This binder covers a patch built from several kinds of structure: a greasy strand edge, the start of a helix that follows it, and loops carrying basic and acidic side chains. The patch belongs to a YfiR family protein from Rhodocyclales, a family best known for periplasmic regulators of bacterial signaling. Every structure and every outcome below is computed; none has been tested at the bench.

The target's sequence: MSFFRLLTLLCAFLLSGLPGRPVLAADLGVQTGRTLAGIIGYARWPVEPSYFRLCTAGYLAYLPGNGASLAPLLDRKLLIRDVTDLSAGWENGCDIIYMGALPLALQRQVIKMASGRPLLSVTEGDLECTAGSMFCLHAVDGEIGLLANLDAISRGSVRISPKVLQLVRRRQETSSEKSSPGARAQPRQVAP

The binder is a 64-residue miniprotein, and its starting sequence is: MKYLIEKLENGIVTEVWAVDTLKEAIEFLRENITEDSKYILMDDDGMYVDVDKEYYEKMEKIFN

In the starting model, the binder's Leu22 and Ile26, on its first helix, rest on the target's Leu150, while Lys23 pairs with Asp151. Tyr3, Leu41 and Val49, from the sheet, meet Pro162. The second helix lies over Leu165, and the chain's end runs beside Ala148. Asp44 and Asp45 face the target's Arg44.

### Design 1: D43P/D50E

Asp43, on a central strand, hydrogen-bonds to the target's Ser161 and lies against Pro162. Asp50, on the next strand, has no steady contact. Scoring D43P/D50E suggests much poorer predicted binding to the target, so the parent sequence stays. The model gives no reliable placement for the new residues. Proline lacks the backbone N–H that strands use for pairing, which may be part of the trouble; the pair is not separated here.

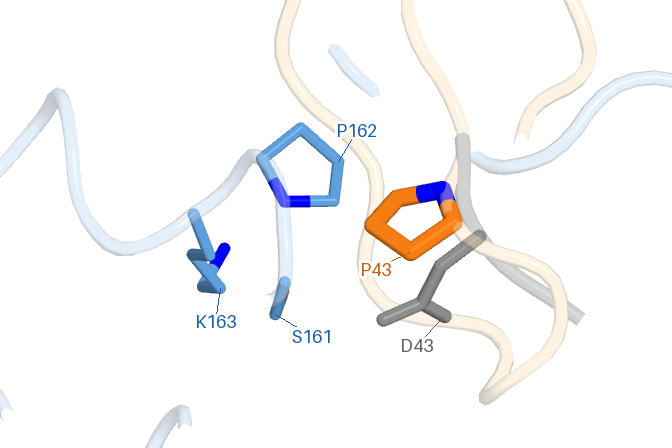
D43P laid onto the parent's pose, near the target's Ser161, Pro162 and Lys163, with the old side chain gray, the new one orange and the target's residues blue. These views use one predicted model apiece and draw its polar contacts as dashes; the description keeps to bonds found in a majority of the models.

### Design 2: L41I/D44E/I62A/F63L

Leu41 sits on Pro162, and Asp44 forms a salt bridge with the target's Arg44. Ile62 packs against Leu147 and Val168 and pairs with Ala148 through the backbone; Phe63 fills the space by Ala148, Leu150 and Leu165. L41I/D44E/I62A/F63L may render the binder, relative to the parent sequence, far less potent at binding the target, by prediction. The parent is kept. No trustworthy pose shows the new contacts. Lost nonpolar bulk at 62 and 63 may contribute, but four substitutions arrive together and none can be singled out.

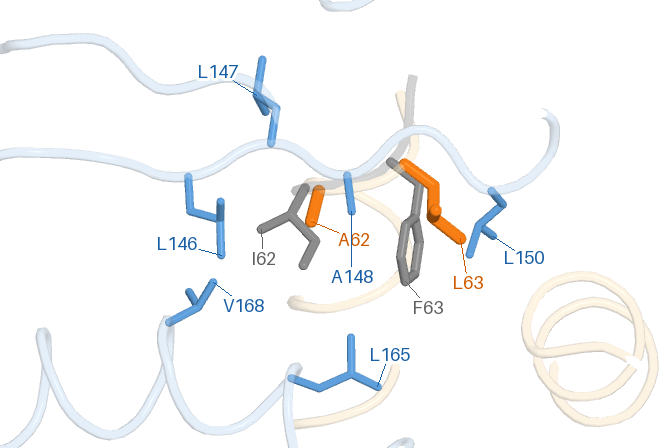
I62A and F63L laid onto the parent's pose, with the target's Leu146, Leu147, Ala148, Leu150, Leu165 and Val168.

### Design 3: D43M

This substitution replaces Asp43, with its hydrogen bond to Ser161 and its packing on Pro162, by an uncharged, flexible side chain. The D43M variant's predicted binding to the target roughly parallels that of the parent sequence, which remains in place. Met43 packs on the target's Arg44 and Ser161, while Tyr55 elsewhere loses its hydrogen bond to the Leu165 backbone. New nonpolar contact may offset the lost polar ones.

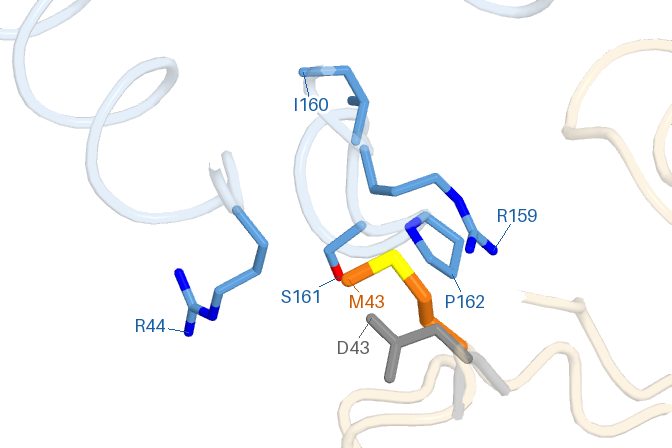
D43M with the old binder laid onto the new pose, beside the target's Arg44, Arg159, Ile160, Ser161 and Pro162.

### Design 4: K2D/Y55F

Lys2, near the binder's start, only grazes the target's Arg159. Tyr55, on the second helix, hydrogen-bonds to the backbone of Leu165 and packs on Arg169. Affinity annotation (K2D/Y55F), as predicted: a large improvement over the parent sequence. This design becomes the new parent. Asp2 now forms a salt bridge with Arg159, and Phe55 packs on both Leu165 and Arg169. Replacing a like charge with an opposite one beside Arg159 plausibly helps, though the two changes are not tested apart.

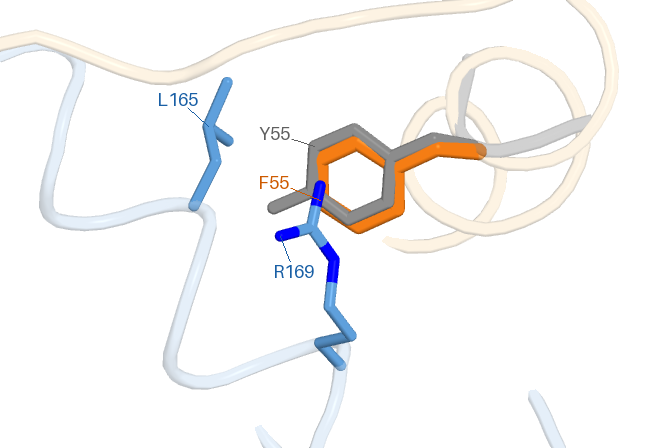
Y55F with the old binder laid onto the new pose, against the target's Leu165 and Arg169.

### Design 5: D2A/E27R/L41F/M59E

Asp2 holds its salt bridge with Arg159, Glu27 has no steady partner, Leu41 lies on Pro162, and Met59 rests on Leu165. Scoring D2A/E27R/L41F/M59E suggests much poorer predicted binding to the target, and the parent sequence is retained. The new side chains cannot be placed with confidence. Alanine at 2 has no charge to offer Arg159, a possible cost, but the combination hides each substitution's share.

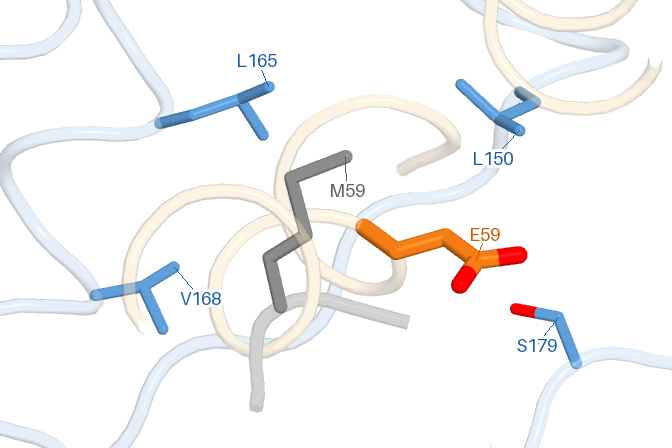
M59E laid onto the parent's pose, near the target's Leu150, Leu165, Val168 and Ser179.

### Design 6: N64I

Asn64, the last residue, hydrogen-bonds to the backbone of the target's Cys129, packs on Asn149 and pairs with Ala148 through the backbone. N64I may render the binder, relative to the parent sequence, more potent at binding the target, by a plain predicted margin. It is carried forward. Ile64 keeps the backbone pairing and packs on Leu147 instead; Asp50 also gains a salt bridge with the target's Arg169. A nonpolar side chain probably suits Leu147 better than an amide does.

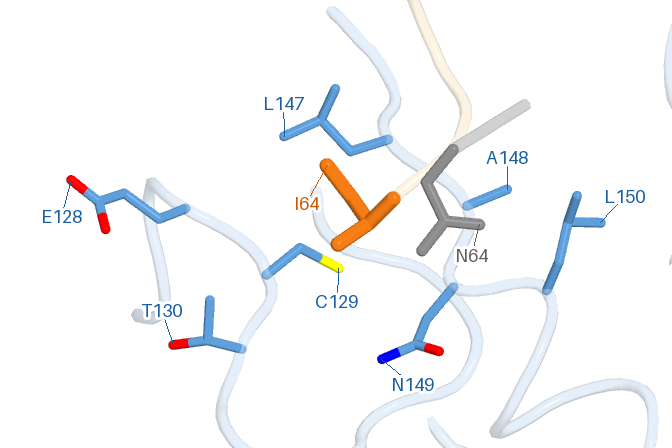
N64I beside the target's Glu128, Cys129, Thr130, Leu147, Ala148, Asn149 and Leu150.

### Design 7: D50E/M59R

Asp50 now holds Arg169 through a salt bridge and a backbone hydrogen bond, and Met59 packs on Leu165. The D50E/M59R variant's predicted binding to the target roughly parallels that of the parent sequence, which stays. The pose shifts: Glu50 loses steady contact, while Arg59 packs on Leu165 and Val168 and hydrogen-bonds to the Leu165 backbone. Gains at 59 may balance losses at 50.

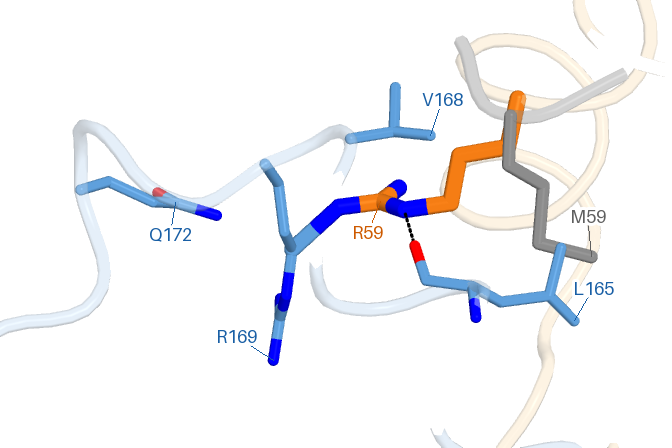
M59R near the target's Leu165, Val168, Arg169 and Gln172.

### Design 8: D43M

The substitution from design 3 returns in the newer parent, where Asp43 again hydrogen-bonds to Ser161 and touches Pro162. Affinity annotation (D43M), as predicted: a large decline from the parent sequence, which is kept. No dependable pose emerges for Met43. The contacts do not explain why a change that is nearly neutral in the starting design costs so much here.

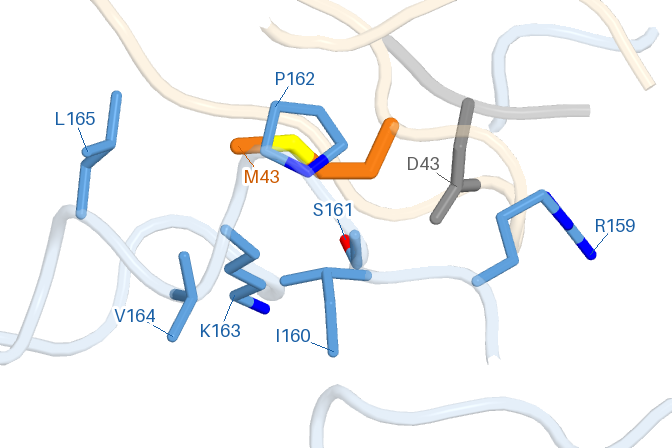
D43M laid onto the parent's pose, with the target's Arg159, Ile160, Ser161, Pro162, Lys163, Val164 and Leu165.

### Design 9: Y48P/M59R

Tyr48, in a loop, makes only marginal contact with the target's Lys163; Met59 packs on Leu165. Scoring Y48P/M59R suggests much poorer predicted binding to the target, and the parent sequence stands. Neither new residue is placed reliably, so the contacts offer no explanation, and the effects of the two remain entangled.

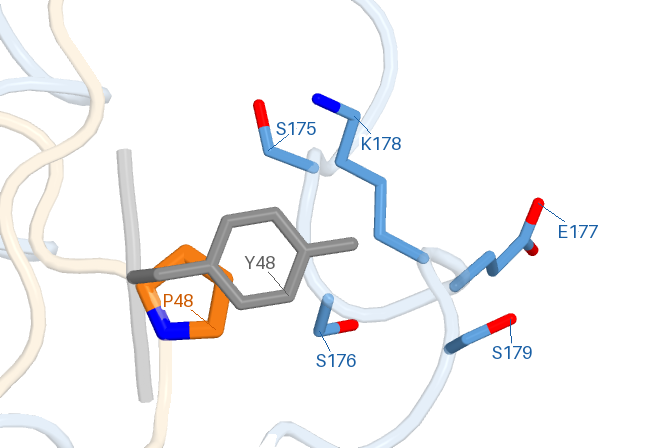
Y48P laid onto the parent's pose, with the target's Ser175, Ser176, Glu177, Lys178 and Ser179.

### Design 10: Y3M/D43I/F55W/F63I

Tyr3 hydrogen-bonds to the backbone of Ile160 and packs on Pro162. Asp43 bonds to Ser161, Phe55 covers Leu165, Val168 and Arg169, and Phe63 packs on Ala148, Leu150 and Leu165. Y3M/D43I/F55W/F63I may render the binder, relative to the parent sequence, far less potent at binding the target, by prediction. The parent remains. The model settles on no clear pose. Methionine has no hydroxyl to replace Tyr3's hydrogen bond, one possible loss among four changes.

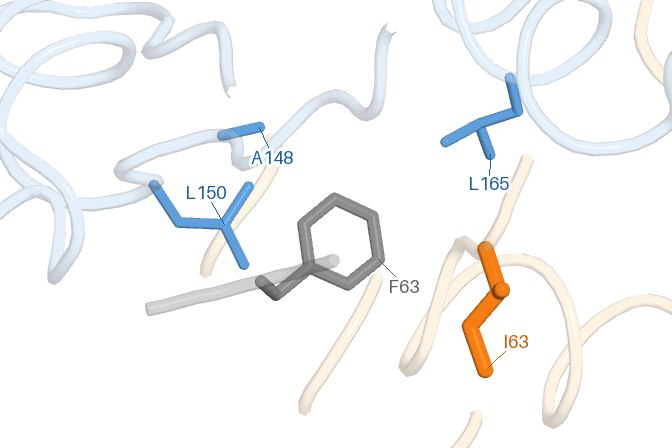
F63I laid onto the parent's pose, against the target's Ala148, Leu150 and Leu165.

### Design 11: M59R

Here Met59, packed on Leu165, is replaced alone. The M59R variant's predicted binding to the target falls far below that of the parent sequence, which is retained. Arg59 hydrogen-bonds to the Leu165 backbone, but the pose shifts and Asp50 loses both links to Arg169. Those links are also absent from design 7, which holds level, so their loss cannot by itself explain the drop. What differs is Glu50: Arg59 is tolerated far better with it.

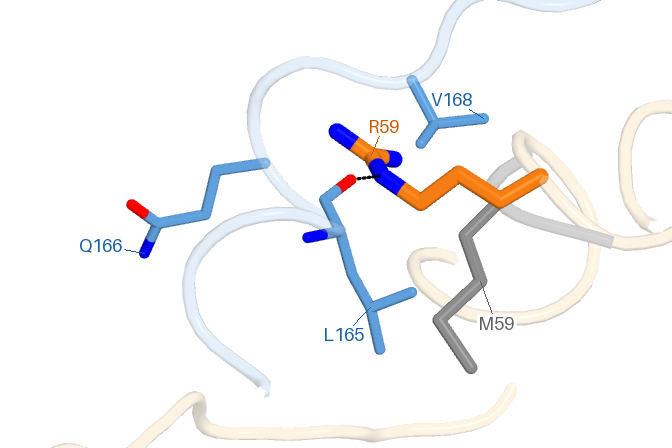
M59R with the old binder laid onto the new pose, near the target's Leu165, Gln166 and Val168.

### Design 12: D43M/Y48P/D50E/M59R

Four positions seen before change together: Asp43 bonded to Ser161, Tyr48 near Lys163, Asp50 linked to Arg169, and Met59 on Leu165. Affinity annotation (D43M/Y48P/D50E/M59R), as predicted: a plain improvement over the parent sequence. The combination becomes the new parent. Met43 packs on the target's Arg44, Arg159 and Ser161. Arg59 packs on Leu165 and Val168 and forms a salt bridge with Glu173, while Pro48 still barely meets Lys163 and Glu50 has no steady contact. The opposite charges at Arg59 and Glu173 may help, but the benefit belongs to the set.

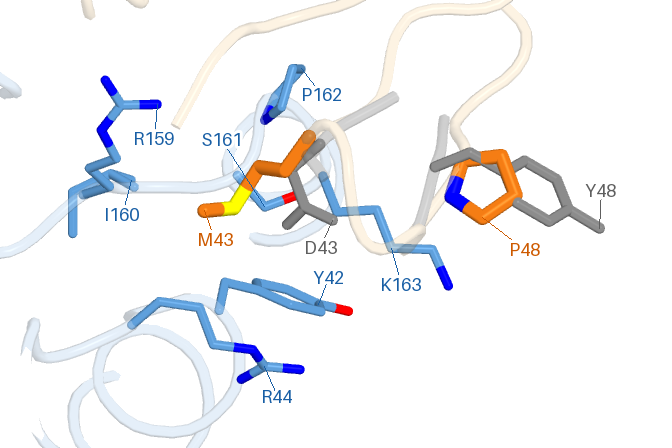
D43M and Y48P with the old binder laid onto the new pose, near the target's Tyr42, Arg44, Arg159, Ile160, Ser161, Pro162 and Lys163.

### Design 13: R30F

Arg30, on the first helix, has no steady contact with the target. Scoring R30F suggests much poorer predicted binding to the target, so the parent sequence stays. Phe30 makes no steady contact either. Met47 drops its packing on Arg44 and Ser161 and moves to Lys163, but these shifts do not clearly account for so large a fall.

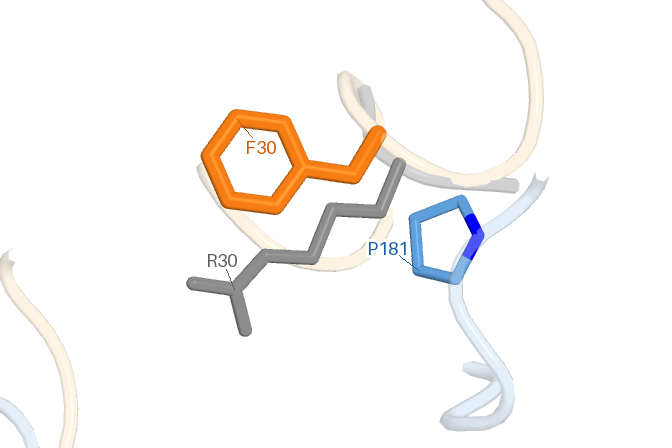
R30F with the old binder laid onto the new pose, near the target's Pro181.

### Design 14: L22I

Leu22, on the first helix, packs on the target's Leu150, Ile153, Ile160 and Pro162. L22I may render the binder, relative to the parent sequence, less potent at binding the target, by a plain predicted margin. The parent is kept. Ile22 retains Ile153 and Ile160 but loses Leu150 and Pro162. The branched side chain, though equally nonpolar, seems to fill this pocket less completely.

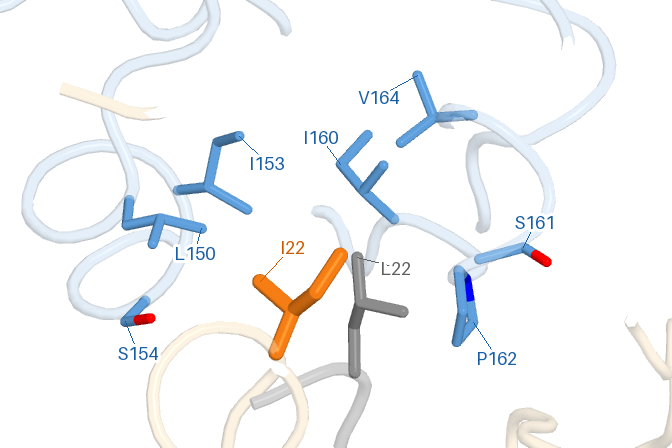
L22I among the target's Leu150, Ile153, Ser154, Ile160, Ser161, Pro162 and Val164.

### Design 15: M43D

This substitution restores aspartate where Met43 packs on Arg44, Arg159 and Ser161. The M43D variant's predicted binding to the target falls far below that of the parent sequence, which remains. Asp43 packs on Ser161 and Pro162, and Asp2 regains a salt bridge with Arg159, yet Met47 loses Arg44 and Ser161. Lost nonpolar packing may outweigh the added charge pairing in this background.

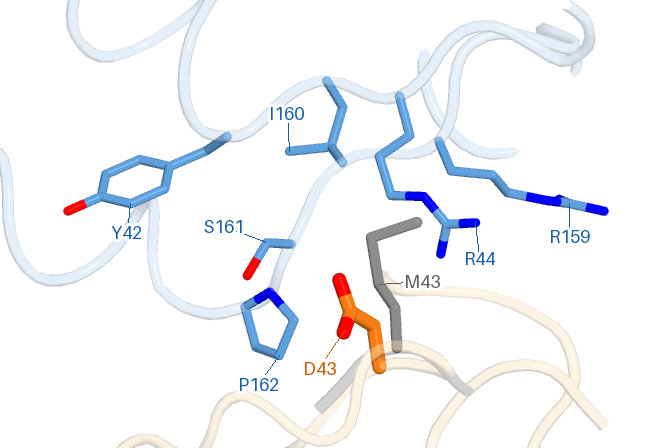
M43D near the target's Tyr42, Arg44, Arg159, Ile160, Ser161 and Pro162.

### Design 16: P48E

Pro48 lies at the margin of the interface, barely meeting Lys163. Affinity annotation (P48E), as predicted: a large decline from the parent sequence, which is kept. Glu48 has no reliable pose. An acid near a lysine might look favorable on charge alone, so the contacts leave this result unexplained.

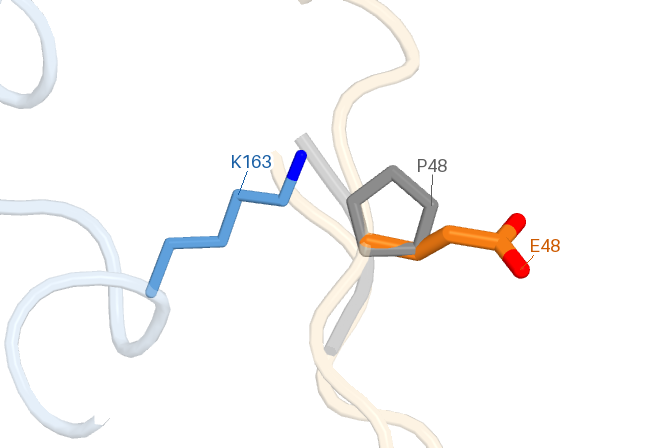
P48E laid onto the parent's pose, near the target's Lys163.

### The strongest predicted design

Design 12 is the overall best, predicted to bind far better than the starting design. Its sequence is: MDYLIEKLENGIVTEVWAVDTLKEAIEFLRENITEDSKYILMMDDGMPVEVDKEFYEKREKIFI

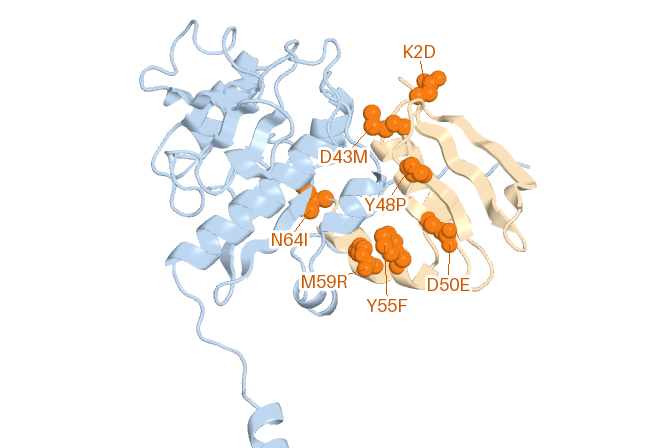
The whole complex, target pale blue and binder pale orange, with the side chains that differ from the start shown as orange spheres.

### What this surface wants from a binder

The predictions favor a nonpolar core. Leu22 should stay leucine: isoleucine alone weakens the design. Ile26, Leu41, Ile62 and Phe63 also supply nonpolar packing, around Leu150, Pro162, Val168 and Ala148; changes at 41, 62 and 63 appear only in failing combinations, so caution is wiser than a firm rule. At 64, isoleucine is favored over asparagine. Phenylalanine at 55 arrives with Asp2 in a strong gain, so the credit is shared.

Around this core, polar partners matter. Tyr3 bonds to the Ile160 backbone, Lys23 faces Asp151, and Asp45 faces Arg44. Asp2 can pair with Arg159, though that contact comes and goes between models.

Other positions depend on their company. Met43 is favored in the final background but not in every earlier one. Arg59 suits Glu173 there, yet fails alone in an earlier parent. Proline at 48 is favored over glutamate once in place. The predictions advise against proline at 43, seen only alongside D50E, and against phenylalanine at 30, even though Arg30 touches nothing. A residue's contacts are a guide to its value, not a full account of it.